# Mutating a minibinder against a Synechococcus DUF1993 protein

The target is a DUF1993 domain-containing protein from an unclassified Synechococcus.

Target sequence: MSTDLHTLAIRQLKRVLSNLQEILRLAAADLEARGIDETVLLASRLYPDMFDLQQQVQAATDIARRGAARLIGEDPSSLPDNAPSFEGLIARIDTTLAQLEAFPAEAFIGKEQSSVVMPIPKSFGGGKLTFHALEFLTDFLLPNVYFHTTTAYAILRHNGVNIGKRDFLGMALSNS

Starting binder sequence: MTLREQAELLLRHPDDPEIQRELYRMAREQARETGDREARILANRIADGAIDFGADGDERFRRIVSEAAREFLASR

This is the structural model for those sequences.
Amino acid sequence: MSTDLHTLAIRQLKRVLSNLQEILRLAAADLEARGIDETVLLASRLYPDMFDLQQQVQAATDIARRGAARLIGEDPSSLPDNAPSFEGLIARIDTTLAQLEAFPAEAFIGKEQSSVVMPIPKSFGGGKLTFHALEFLTDFLLPNVYFHTTTAYAILRHNGVNIGKRDFLGMALSNS
Amino acid sequence: MTLREQAELLLRHPDDPEIQRELYRMAREQARETGDREARILANRIADGAIDFGADGDERFRRIVSEAAREFLASR
């Protein structure tokens, strides 16, 4: 049984972003309970050469939506940067999830072997990178979104937010 | 031309792709040859920004490069 490109891409992107959104809610509640200024945490980095927490979440959402658009040959776009806040990042994810949901499944039919072209910026020599759509999904898009969402998780965990792998995977420990 | 002078040039011409390219090349070279921590930070921020935002002509890449250049110049 084959799984179609829409299911592989959109379901995974929505799931990882939904899980990150819940992690951000948990973080906001934790900071409130501890009396910690959210702007300090939003500006935190794992090391000075890496994006901070605000930037990690913004990148994850933009890469996810732009990558989905590229899979079906649509022009990519980004949301404007948010003012730093957990509330703003949570709302950004809501917007991104709605955008991902709006991509019609029909647009992905037959695209598995199509070409995805990414221009190389002139500052890095110009030209283009070309992928088959499945290669773009598996080798660039998903790893890049996971990089940023995992890094956001790691910044929060490093700063003592009470979250774990189950939160990242969306494996509720509910009342059970 | 020194890495500091190239970073100053970048801030005067933040959209110029040749100046961006040369800044990255010089930062990477200085980091590899001398172990300069601030040069490594500058190079890595430019590289990550280019991977994520450079392909789309997104002004976020320009802001990432300019911010990294300013922080490099402020590090003493």

All structures and binding outcomes here come from computation, not experiment.

## R40→Y and D56→Y

In the starting binder, the first parent, R40 hydrogen-bonds to target Y47, and loop residue D56 forms salt bridges with target R66 and R70. Replacing both with tyrosine reduces predicted binding. Y40 makes no lasting contact, and Y56 lies against target K122. The lost polar interactions are a plausible cause.

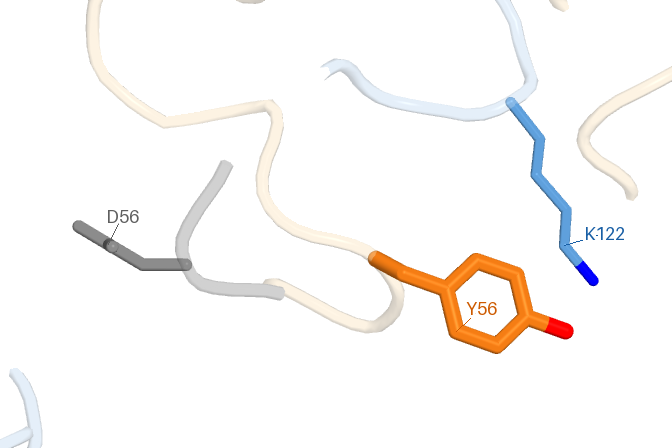
D56→Y near target K122, with the old binder overlaid on the new pose, the old side chain gray, the new orange and target residues blue. Throughout, dashed lines are the polar contacts of just the one model drawn; some don't hold up in repeat predictions, and the text doesn't count them.

## Y24→V, R40→W and I46→L

Binder Y24 in helix 2 and I46 in helix 3 both touch target F124, while R40 meets target Y47. The variant is predicted to impair binding. V24 retains F124 and binder A47 joins it, but L46 only grazes the ring and W40 loses Y47. Looser packing at either site may be responsible.

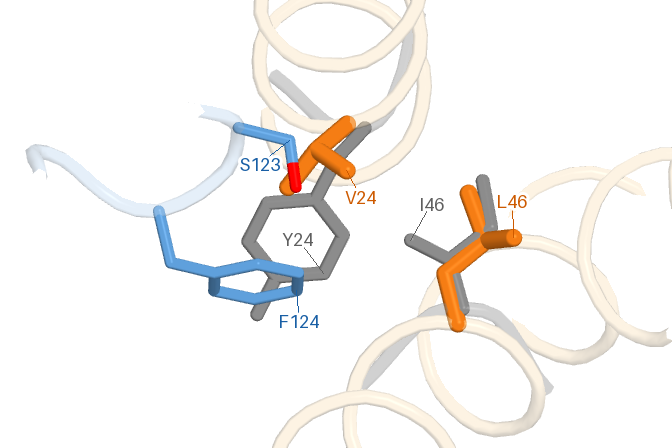
Y24→V and I46→L beside target S123 and F124.

## I41→Y, A50→S and R60→N

I41 rests on target P48 and D49, and A50 on target F124. R60, in helix 4, bridges target D62 and D81. Predicted binding is weaker. Although Y41 adds contact with target Y47, N60 keeps only a hydrogen bond to D62, suggesting that a short, neutral amide cannot replace a cation between two acids.

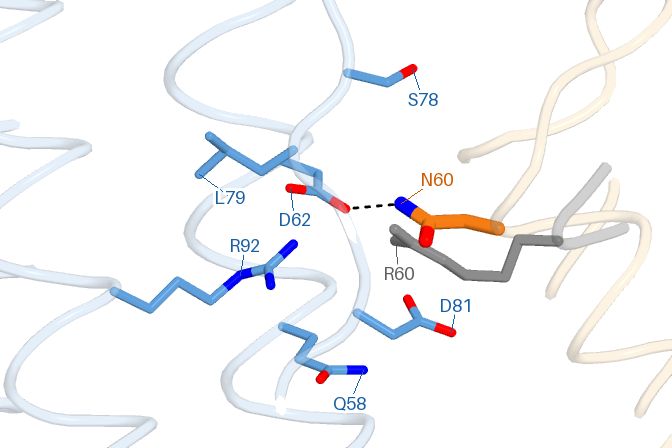
R60→N among target D62, L79, D81 and R92.

## R40→W, G49→K and D56→Y

R40 contacts target Y47, G49 in helix 3 skims target F51, and D56 pairs with target R66 and R70. The modelled interface deteriorates sharply. No reliable pose emerges, so crowding by lysine at a glycine site is only a conjecture.

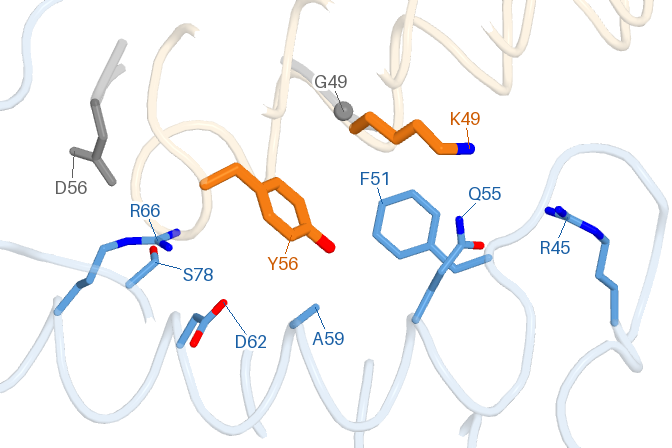
D56→Y and G49→K, overlaid on the parent's pose, near target F51, D62 and R66.

## R37→N and F53→M

In helix 3, R37 hydrogen-bonds to target Y47, and F53 lies against target F51, A59 and R66. Predicted binding is essentially unchanged, and the parent stays. N37 preserves the hydrogen bond, while M53 shifts to target P121. New contacts, including binder D56 with target K122, may offset the lost aromatic packing.

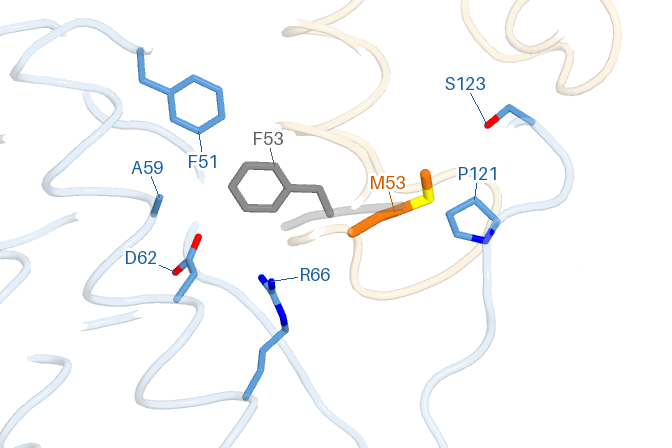
F53→M with target F51, A59, R66 and P121.

## I41→V, R45→E and A50→S

I41 and binder R45 both contact target P48 and D49, with the arginine also close to the target's own R45. A50 touches target F124. These mutations are predicted to destabilize the complex severely. Reversing the charge might seem to relieve repulsion, but the binder cannot be placed with confidence, leaving the cause unresolved.

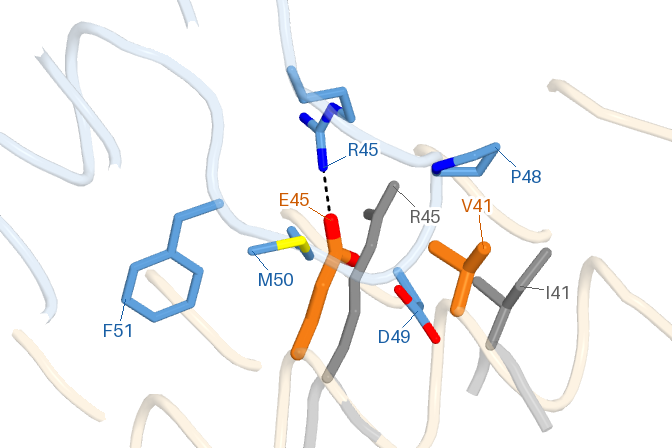
R45→E and I41→V near target R45, P48 and D49.

## Q20→G, R37→E and R45→K

Q20 in helix 2 touches target S123, R37 bonds to target Y47, and binder R45 to the backbone of target P48. Predicted binding is reduced. E37 and K45 keep those bonds, but G20 scarcely reaches S123, and binder P17 and I46 lose target K122 and F124, respectively. Glycine may loosen the helix against this target loop.

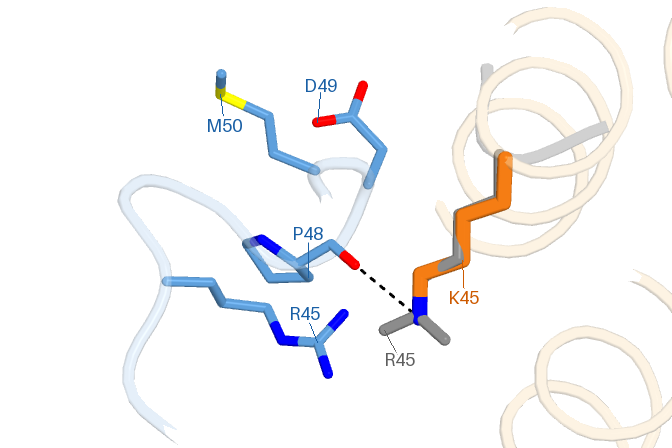
R45→K near target R45, P48 and D49.

## A50→S, F53→W and D56→S

A50 meets target F124, F53 fits against target F51, A59 and R66, and D56 pairs with target R66 and R70. Predicted binding is far weaker. Without a dependable pose, an oversized ring, a lost charge and a hydroxyl beside F124 all remain possible causes.

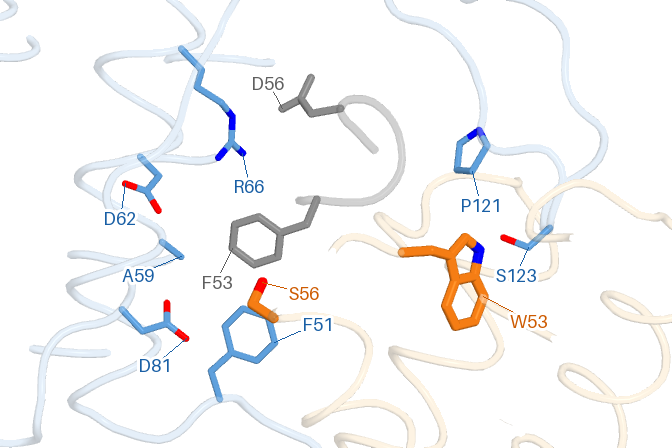
F53→W and D56→S, overlaid on the parent's pose, near target F51, A59, D62 and R66.

## G49→A, F53→Y and G57→D

G49 lightly touches target F51, F53 contacts target F51, A59 and R66, and loop residue G57 has no regular partner. The modelled interface improves, and this variant becomes the parent. Y53 keeps the ring's packing and adds a hydrogen bond to target D62, while A49 and D57 only brush the target. The new hydroxyl is an attractive explanation, although alanine may also steady helix 3.

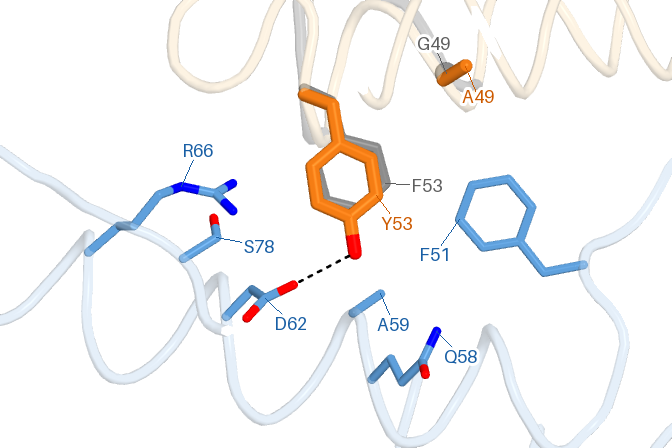
F53→Y and G49→A with target F51, A59, D62 and R66.

## A49→L, I51→Q and E67→I

A49 skims target F51, I51 in helix 3 rests on target F140, and E67 in helix 4 just reaches target R45 and Q55. Predicted binding is greatly reduced. L49 gains no packing, Q51 makes only glancing contacts, and I67 has no steady partner. Putting a polar amide against hydrophobic F140 probably contributes.

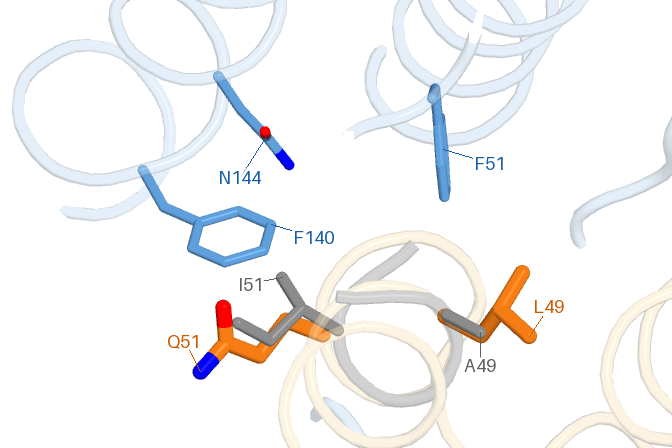
I51→Q and A49→L near target F51, F140 and N144.

## A47→L and R60→K

A47 in helix 3 scarcely reaches target F124, while R60 bridges target D62 and D81. The pair is predicted to stabilize the complex and is carried forward. L47 now packs against F124, and K60 retains both salt bridges and a hydrogen bond to the backbone of target L79. Fuller hydrophobic packing with the charge preserved is the likely benefit, though neither mutation is tested alone.

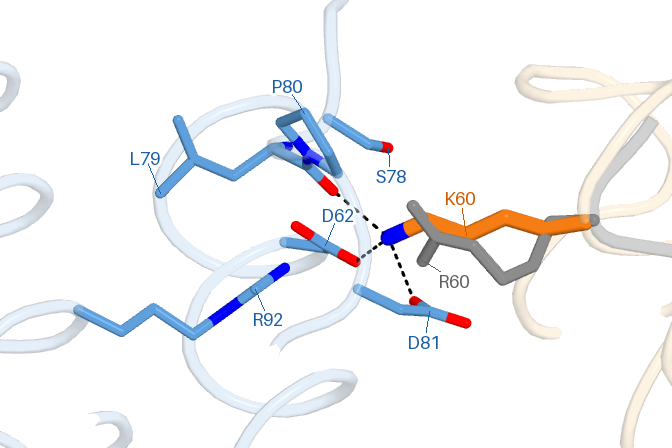
R60→K among target D62, L79, D81 and R92.

## I41→Y and D56→Y

I41 lies on target P48 and D49, and D56 pairs with target R66 and R70. Predicted binding stays about level, so the parent is retained. Y41 adds a hydrogen bond to target Y47, and Y56 packs against both arginines and target P119. These gains may compensate for the lost salt bridges.

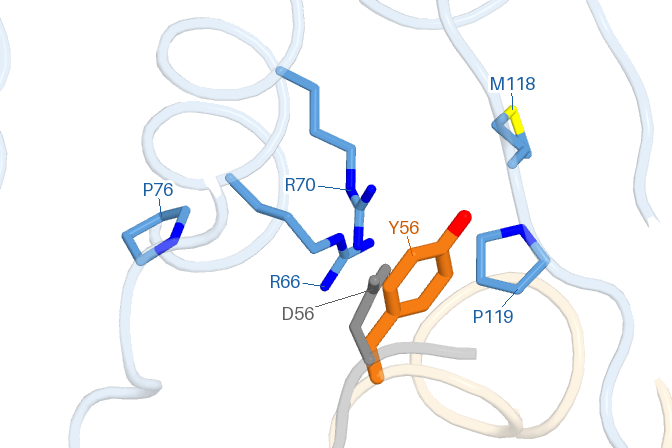
D56→Y beside target R66, R70 and P119.

## D56→E, F61→Y and R62→E

D56 engages target R66 and R70. In helix 4, F61 grazes target S123 and R62 has no lasting contact. Predicted binding is stronger, making this the new parent. E56 keeps both salt bridges, Y61 hydrogen-bonds to S123, and binder E67 gains a salt bridge with target R45. The added polar contacts may explain the gain; any effect of E62 would appear to be indirect.

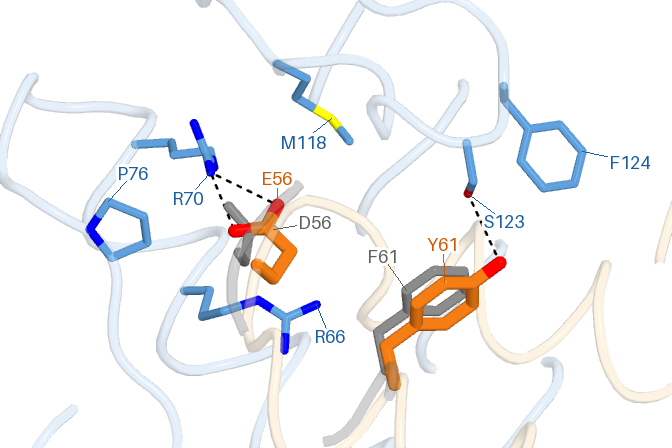
D56→E and F61→Y with target R66, R70 and S123.

## Y24→M, D57→T and K60→Y

Y24 touches target F124, D57 brushes target S78, and K60 links target D62 and D81. The variant is predicted to impair binding severely. M24 and T57 keep similar contacts, but Y60 loses both salt bridges, and binder Y53 loses its bond to D62. As with N60, the missing positive charge is the leading suspect.

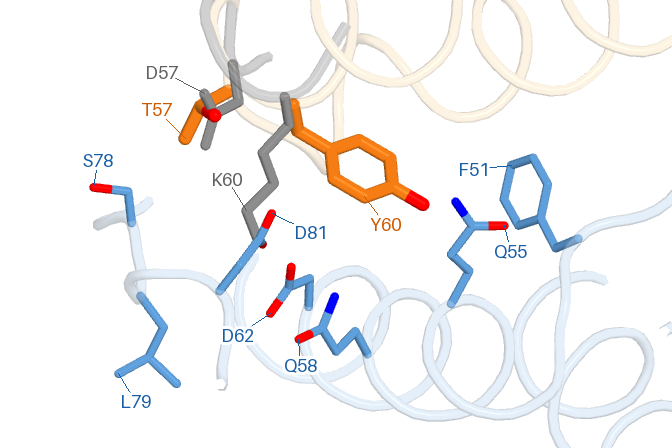
K60→Y and D57→T near target F51, D62, S78 and D81.

## R21→E, R45→K and A55→L

R21 in helix 2 contacts target K122 and S123, binder R45 bonds to the backbone of target P48, and loop residue A55 nestles against target P119, I120 and P121. The modelled interface deteriorates. E21 still reaches both partners, but K45 loses its backbone bond, L55 loses I120, and binder Y61 no longer bonds to S123. Several small losses may add up.

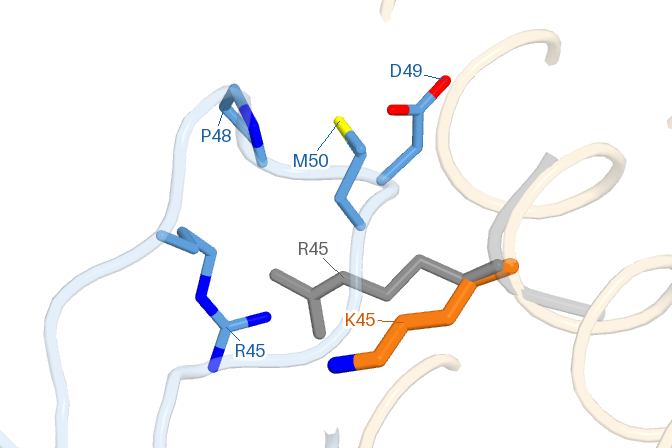
R45→K beside target R45, P48 and D49.

## P17→H, R21→E and G54→E

P17 and R21 contact target K122, R21 also meets target S123, and loop residue G54 skims target P121. Predicted binding hardly changes, and the parent stands. E54 packs against P121 and hydrogen-bonds to S123, but H17 disengages, and binder E21 and Y61 lose their S123 interactions. Gains and losses seem to cancel.

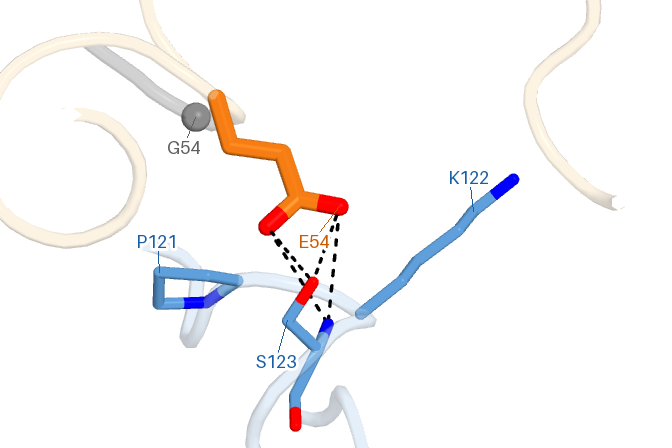
G54→E with target P121, K122 and S123.

## R21→Q, R40→E and E56→D

R21 bonds to the backbone of target K122, R40 to target Y47, and E56 pairs with target R66 and R70. Predicted binding is about the same, so the mutations are not kept. Q21 touches only target S123 and E40 loses Y47, while D56 maintains both salt bridges. Either acid apparently serves at position 56, and the two arginines seem dispensable here.

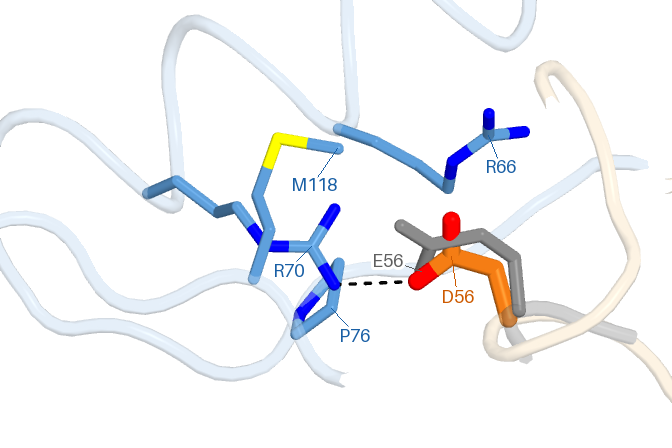
E56→D beside target R66 and R70.

## The resulting binder

The best design carries A47→L, G49→A, F53→Y, D56→E, G57→D, R60→K, F61→Y and R62→E. Its interface is modelled with confidence, and its predicted binding is far stronger than that of the starting binder.

Final sequence: MTLREQAELLLRHPDDPEIQRELYRMAREQARETGDREARILANRILDAAIDYGAEDDEKYERIVSEAAREFLASR

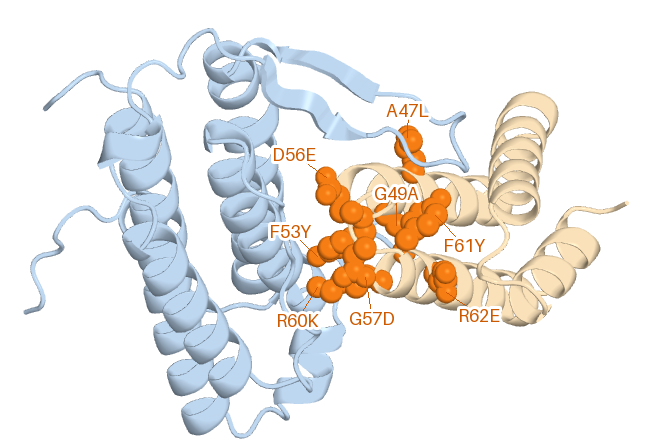
The final complex, with the target pale blue, the binder pale orange and the mutated side chains as orange spheres.

## What this target wants from a binder

The predictions favor complementary charges: lysine or arginine at binder position 60 between target D62 and D81, and an acid at 56 facing target R66 and R70, although tyrosine there is tolerated in one combination. Tyrosines at 53 and 61 supply hydrogen bonds to target D62 and S123. Binder N44 and D52, never mutated, add bonds to target D49 and to target N144 and H148, respectively.

The favored designs also surround target F124 with binder Y24, I46, L47 and A50, set hydrophobic I51 against target F140, and fit small A55 against target P119 to P121.

The predictions argue most clearly against removing the cation at binder position 60. Polar residues at 50 or 51, bulky ones at 49, and replacements for binder R45 also appear only in variants with weaker predicted binding, though always alongside other mutations that may share the blame.